# Mutating a minibinder against a putative nitroreductase

The target is the putative nitroreductase TM1586 domain-containing protein from Bacillota.

Target sequence: MNNYEAIFARKSVRHYLMEELPAETLDQIEIYSREVLSLFGGMETECRVISRSDRAVGASGMFSVTAPYYLALYSEPHDKSLMNAGFIMEQIALYMCTIGLGTCFIGRNILKKSWQVHRDKEFAVLLAFGKSRDSHVRKPIEARRMGMDELCVYKEVPRQWMKQLLEAARMAPSSMNSQPWRFVVYDNRIHIFSKKRGSDELNRLEELNFGIMFANMMVVAEELWLDVDLIRLDELSQKNFPNNQYVLSAILRP

Starting minibinder, the first working design: VLDLDDENITSAAVIRDIKRLAKDEALFEKHQEYLLEVLEKFLDSSDPEFRKQLKKILDSIIFDV

Predicted complex (target, then binder):
């Protein structure tokens, strides 16, 4: 299984075996985390592997997930830090799936305040991981995702590579399975929109969701050896859409 | 789940309902859309203690599937 195949196989694992992982497995994860591509260049990030013995997580709260390990990503302060963090962490989560590990994106509230700053960087996203009690994978149909016709408006007939990007995007995990992405599809580009939310906190969480979804797209682009850019087009960013917010466009370079 | 059109909903009832969903994995999986609707409706509440509780809940939400 590679990262591309993991897009369709991974699930959010909520129940873990509490056994320790081999030190070489943890070392491989840390090496991969330093080598993974970021969405935005020039933004400094750092990952930290947290074990249960670190006592970095507080008492159980609502929606708690108990795992033998957590991966915390820290970022320099930046307006796009959450989108970049989701992009990085989804690639690591896919990699973990390829080596037989379960993962779950979990809320920051489980992390003690003393762990929410590391050096000059701020906490951005937390991932639970370990061996799953059951299977760490599931069939794609079990993912409870919206149909492509609900997510997309087709202005032109999509090319095959675009269909593959869109299917990977559709599989992406999101907070509360909200699936906030909407796509306007041309024959050479995909314009990507977010459903608008009623609060700044929900809109910030959508940044993390979109980073995760964009990682799935770019894993497909890499698998297909396509030079796909995720860029913000000025003409769309200046428009006001009543129910949606323009995010980025996926464009194949000539 | 609460009827979100009911104008008599109290902050205590909302928090109690969210706690019920949090304790039962099957109910949480079934009602994720409802939980999003609750948060969208009440995160801008005028009650500062209610907002604080909802923000803490939002910070604890897991990503699903």
């Amino acid at each position: 299984m590679n990262n591309y195949e993991a897009i369709f196989a991974r699930k959010s694992v909520r129940h873990y075996l509490m056994e320790e992982l081999p030190a070489e497995t943890l070392d491989q994860i840390e090496i991969y985390s330093r080598e993974v591509l970021s969405l935005f260049g020039g933004m400094e990030t750092e990952c930290r592997v947290i074990s249960r013995s670190d006592r970095a997580v507080g008492a159980s709260g609502m929606f708690s997930v108990t795992a033998p390990y957590y991966l915390a990503l820290y970022s320099e302060p930046h307006d796009k830090s959450l989108m970049n963090a989701g992009f990085i962490m989804e690639q690591i989560a896919l990699y973990m799936c390829t080596i037989g590990l379960g993962t779950c994106f979990i809320g920051r509230n489980i992390l003690k305040k003393s762990w929410q700053v590391h050096r000059d960087k701020e906490f951005a996203v937390l991932l639970a991981f370990g061996k799953s009690r059951d299977s760490h994978v599931r069939k794609p149909i079990e993912a409870r995702r919206m149909g492509m016709d609900e997510l997309c408006v087709y202005k032109e007939v999509p090319r095959q590579w675009m269909k593959q990007l869109l299917e990977a995007a559709r599989m992406a995990p999101s907070s509360m399975n909200s699936q906030p992405w909407r796509f306007v599809v041309y024959d050479n580009r995909i314009h990507i929109f977010s459903k608008k939310r009623g609060s700044d906190e929900l809109n910030r969480l959508e940044e993390l969701n979109f980073g995760i979804m964009f990682a799935n797209m770019m894993v497909v682009a890499e698998e297909l050896w396509l030079d796909v850019d995720l860029i913000r087009l000025d003409e769309l960013s200046q428009k006001n859409f009543p129910n949606n917010q323009y995010v980025l466009s996926a464009i194949l370079r000539p | 789940v609460l009827d979100l059109d009911d104008e008599n909903i109290t902050s205590a009832a909302v928090i109690r309902d969210i706690k019920r969903l949090a304790k039962d994995e099957a109910l949480f999986e079934k009602h994720q859309e409802y939980l999003l609707e609750v948060l969208e409706k009440f995160l801008d509440s005028s009650d500062p203690e209610f907002r604080k509780q909802l923000k803490k809940i939002l910070d604890s939400i897991i990503f699903d599937v």

All structures and changes in binding described here are computed predictions, not measurements.

## D to G at position 59, S to K at position 60

Swap in G59 and K60 and the binder is predicted to end up weaker. In its third helix, G59 keeps the backbone hydrogen bonds to target R108 and N109 but no longer packs against them. K60 reaches target I110, whereas serine only grazed the surface. Glycine may also loosen the helix. Neither mutation is kept.

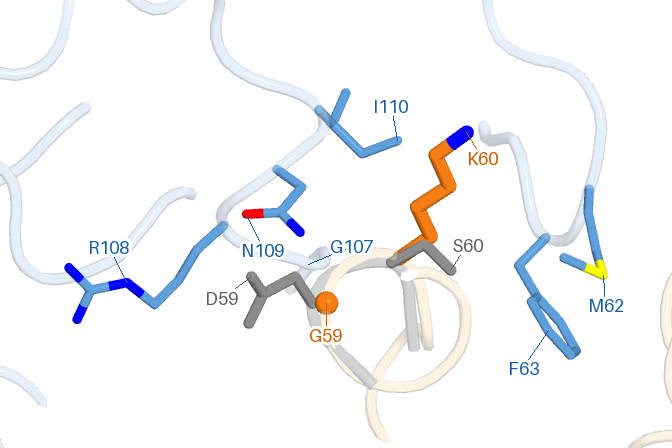
D to G at position 59 and S to K at position 60 near target R108, N109 and I110, with old side chains gray, new ones orange and target residues blue. Each close-up shows one of several predicted models, with close polar atoms joined by dashes; the description keeps to bonds found in a majority of the models.

## E to P at position 29, I to K at position 57

As a result of P29 and K57, much predicted affinity is lost, and the mutant cannot be placed reliably. Binder E29 had formed a salt bridge with target R14, and I57 had rested against target M62. Proline may distort helix 2, and lysine probably suits the nonpolar contact poorly.

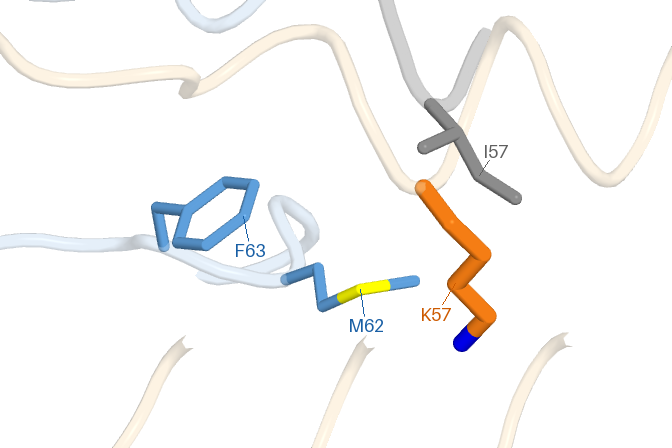
I to K at position 57, beside target M62 and F63.

## K to R at position 30, L to Y at position 58

The binder bearing R30 and Y58 is modelled to engage the target less tightly than the working design does. Either residue at position 30 only brushes target R144. Y58 keeps target L202 and trades E201 for L205, while binder I18 and L35 lose target F63. The larger ring may shift the helices.

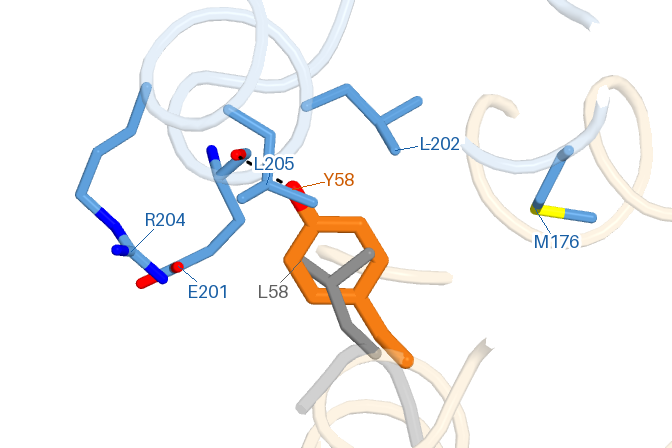
L to Y at position 58, near target E201, L202 and L205.

## L to A at position 35, D to P at position 59

For A35 with P59, predicted binding is far lower, and no dependable complex emerges. Binder L35 had covered target F63 and M176, which alanine is probably too short to do. Proline may disturb the backbone through which D59 bonded to target R108 and N109.

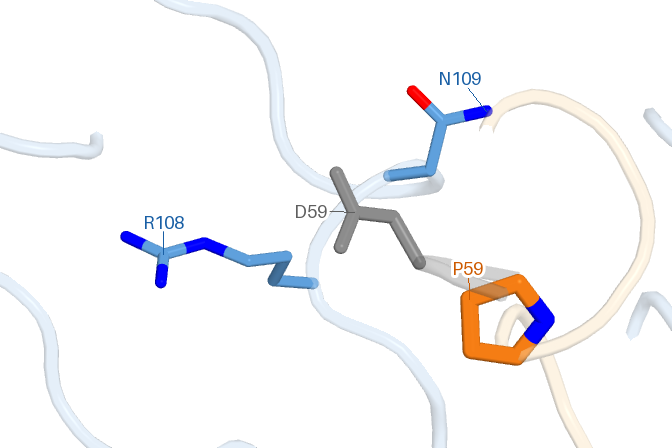
D to P at position 59, laid onto the earlier design's pose beside target R108 and N109.

## E to Y at position 40, K to Q at position 55

Swap in Y40 and Q55 and the prediction is a much weaker binder whose placement is uncertain. The mutations remove the charges behind the salt bridges from binder E40 to target R197 and from binder K55 to target E201. Either loss could matter.

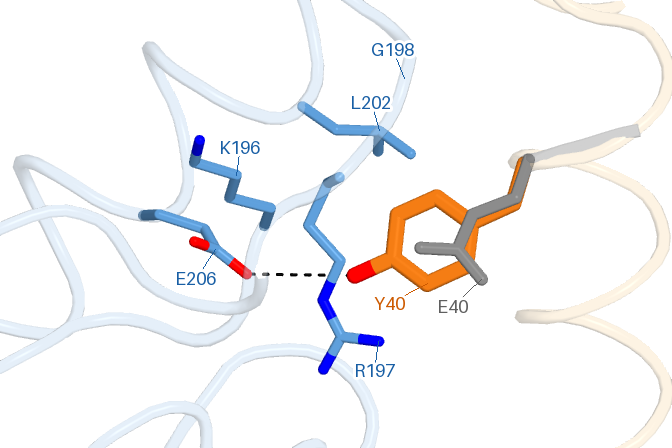
E to Y at position 40, near target R197 and L202.

## K to I at position 55, S to H at position 60

With I55 and H60, computed affinity is lost. I55 still touches target E201 but cannot pair with its charge, a role binder R51 takes over. H60 reaches target I110, while binder L35 loses target F63 and binder F63 loses target L205. Bulk at position 60 may displace the binder.

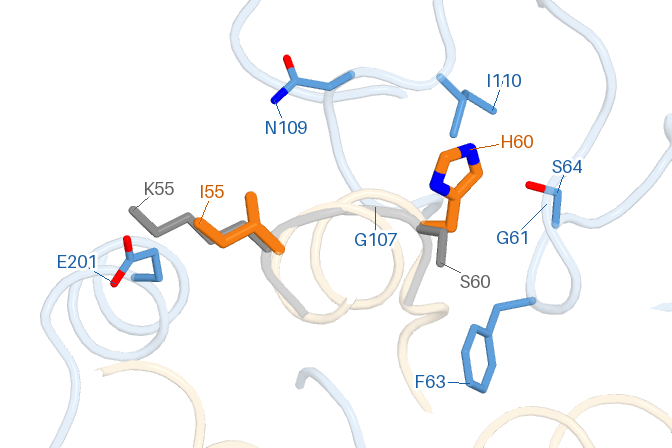
K to I at position 55 and S to H at position 60, with target E201 and I110.

## K to R at position 55, F to Y at position 63

The binder bearing R55 and Y63 is expected to hold the target less tightly than the working design does. R55 preserves the salt bridge to target E201. In the binder's terminal loop, Y63 remains among target F105, L208 and I212 but loses L205. A hydroxyl may suit this largely nonpolar pocket poorly, though arginine could also contribute.

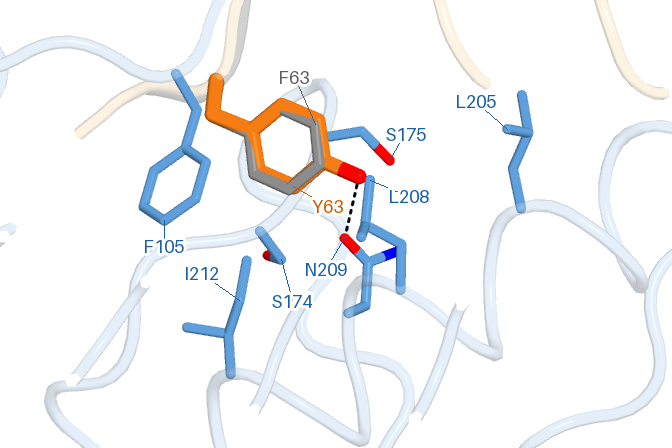
F to Y at position 63, among target F105, L205, L208 and I212.

## K to E at position 19, V to G at position 65

For E19 with G65, predicted binding is higher. In helix 1, E19 touches target M62 as lysine did. G65 gives up target A143 but keeps its backbone hydrogen bonds to target R10, S12, R138 and R145, and binder I62 gains one to target M176. Glycine may ease the chain's acidic end into this arginine-rich site, though its effect is not isolated. This mutant becomes the working design.

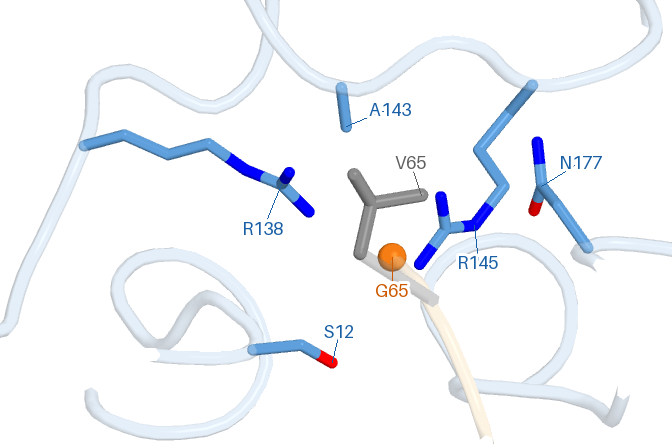
V to G at position 65, near target S12, R138, A143 and R145.

## E to R at position 19, E to D at 29, I to V at 61, I to P at 62

Swap in R19, D29, V61 and P62 and the mutant is predicted to bind much like the working design. R19 still touches target M62, and D29 exchanges a backbone hydrogen bond to target R144 for a salt bridge with R14. V61 retains only target F63. P62 meets target F63 and V65 in place of R14, I106 and M176. Gains and losses may cancel, and the working design stays.

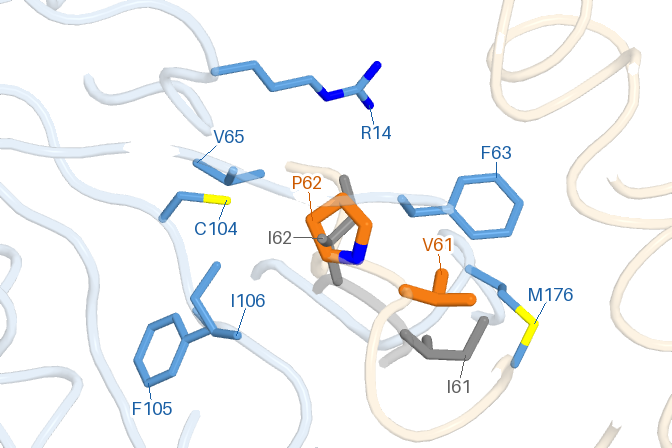
I to V at position 61 and I to P at position 62, near target F63, V65 and M176.

## F to I at position 28, D to E at position 59

As a result of I28 and E59, predicted affinity falls sharply, leaving no reliable bound structure. Binder F28 had leaned on target F63, while D59 had backbone bonds to target R108 and N109 and a salt bridge with R204. Losing the ring or lengthening the acid could spoil the fit.

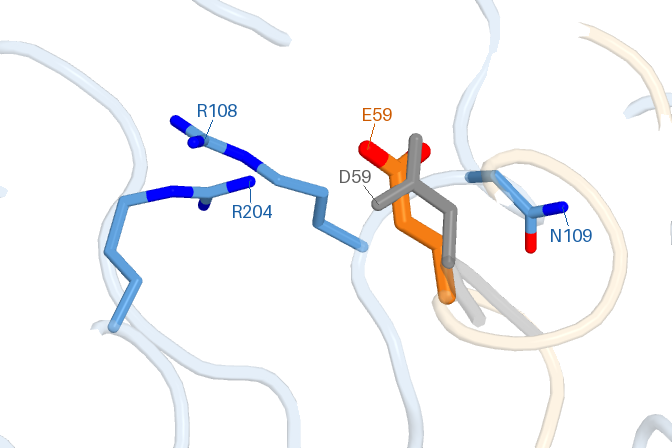
D to E at position 59, near target R108, N109 and R204.

## L to F at position 39, D to N at position 44

The binder bearing F39 and N44 is modelled to engage the target more tightly than the working design does. In helix 2, F39 spans target M176 and L202, where leucine reached only M176. In the following loop, N44 hydrogen-bonds to the backbone of target G198, where aspartate had no lasting contact. Binder E40 also bonds to G198. Fuller nonpolar packing and a new hydrogen-bond donor plausibly help, and both mutations are carried forward.

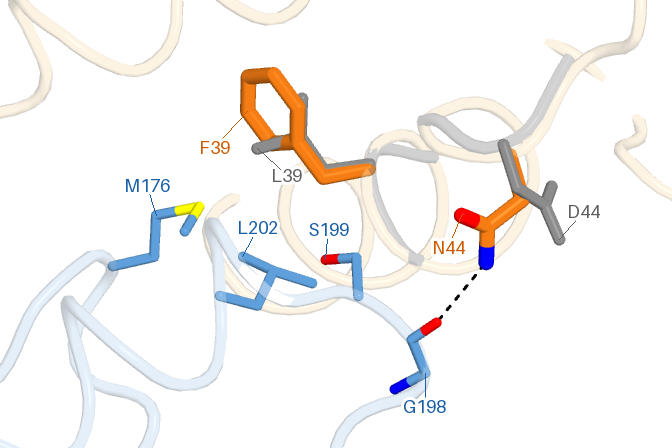
L to F at position 39 and D to N at position 44, with target M176, G198 and L202.

## E to R at position 25, L to F at position 36

For R25 with F36, computed binding is far lower. R25 keeps target H15 and adds bonds to the backbone of target R14 and S64. F36 extends from target M176 and L202 to S178 and R197, while binder E40 loses its packing with R197 and its bond to G198. The ring may crowd E40, and R25 brings positive charge near target R14.

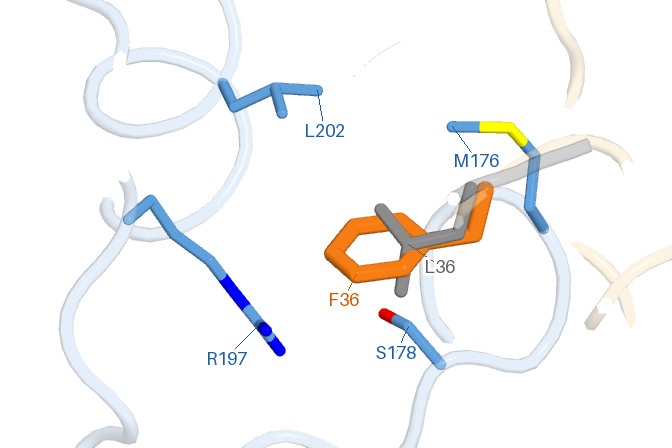
L to F at position 36, among target M176, S178, R197 and L202.

## E to D at position 29, E to P at 33, I to V at 61, I to P at 62

Swap in D29, P33, V61 and P62 and the binder is predicted to end up stronger. Binder D29 and D64 both gain salt bridges to target R14, and binder F28 settles against it. V61 loses target M176 but this time keeps its backbone bond to target G107. P62 moves from target R14 and C104 to F63 and V65, perhaps stiffening the loop. Position 33 makes no stable contact before or after.

Three of these mutations brought no net gain earlier, alongside R19 and without P33, F39 or N44, so the cause is unresolved. All four enter the working design.

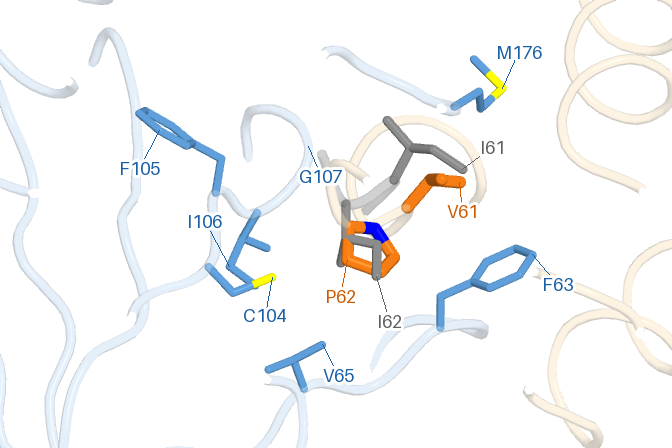
I to V at position 61 and I to P at position 62, near target F63, V65 and G107.

## Q to N at position 32, S to K at position 60

With N32 and K60, predicted affinity is lost. N32 keeps target M176 and adds N177. Binder S60 had nestled against target G61 and bonded to the backbone of target M62 and F63, whereas lysine only skims the area. This again suggests that position 60 suits a small residue.

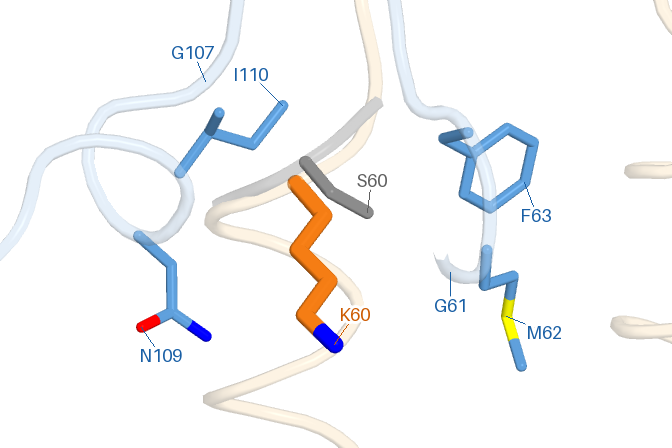
S to K at position 60, near target G61, M62 and F63.

## F to R at position 28, D to G at position 59

The binder bearing R28 and G59 is expected to engage the target less tightly than the working design does. R28 still touches target F63 but sits close to target R14, which probably repels it. G59 gains a backbone bond to target N109 while losing its packing there. Neither mutation is kept.

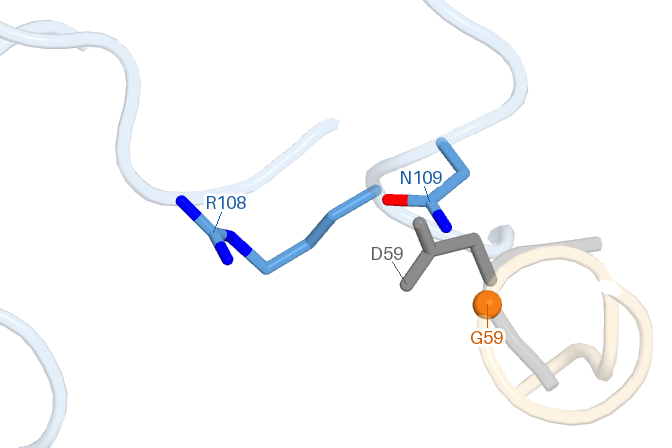
D to G at position 59, beside target R108 and N109.

## The final design and what the target wants

The best design carries E19, D29, P33, F39, N44, V61, P62 and G65. It is predicted to bind far better than the start, with a confidently modelled interface.

Final sequence: VLDLDDENITSAAVIRDIERLAKDEALFDKHQPYLLEVFEKFLNSSDPEFRKQLKKILDSVPFDG

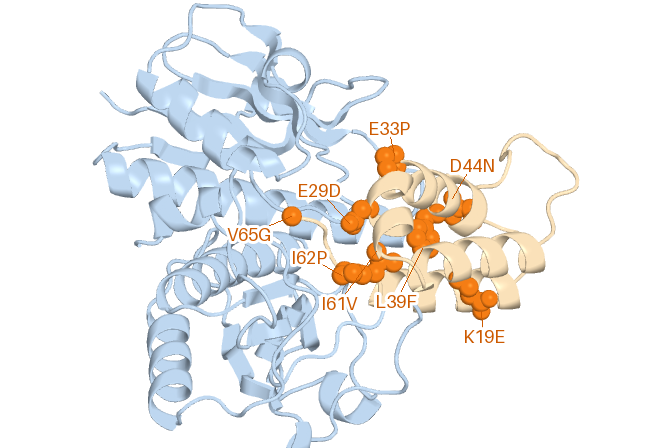
The final complex, with the target pale blue, the binder pale orange and side chains that differ from the start as orange spheres.

Mutations always came in groups, so preferences at single positions are inferences. In the binder's terminal loop, the predictions favor compact V61 and P62 against target F63, phenylalanine at 63 in the pocket of target F105, L205, L208 and I212, and a final glycine among the target's arginines.

Along the helices, they favor nonpolar binder I18, F28, L35 and I57 over the patch at target M62 and F63, with binder L36 and F39 against target M176 and L202. The favored polar pairings are binder D29 and D64 with target R14, binder E40 with target R197, binder K55 with target E201, and binder N44 and S60 with the target backbone.

The predictions disfavor designs that replace binder K55 or D59, enlarge position 36, 58 or 60, add a hydroxyl at 63, or put positive charge at 25, 28 or 57. Proline appears acceptable at 33 and 62, but accompanies large predicted losses at 29 and 59.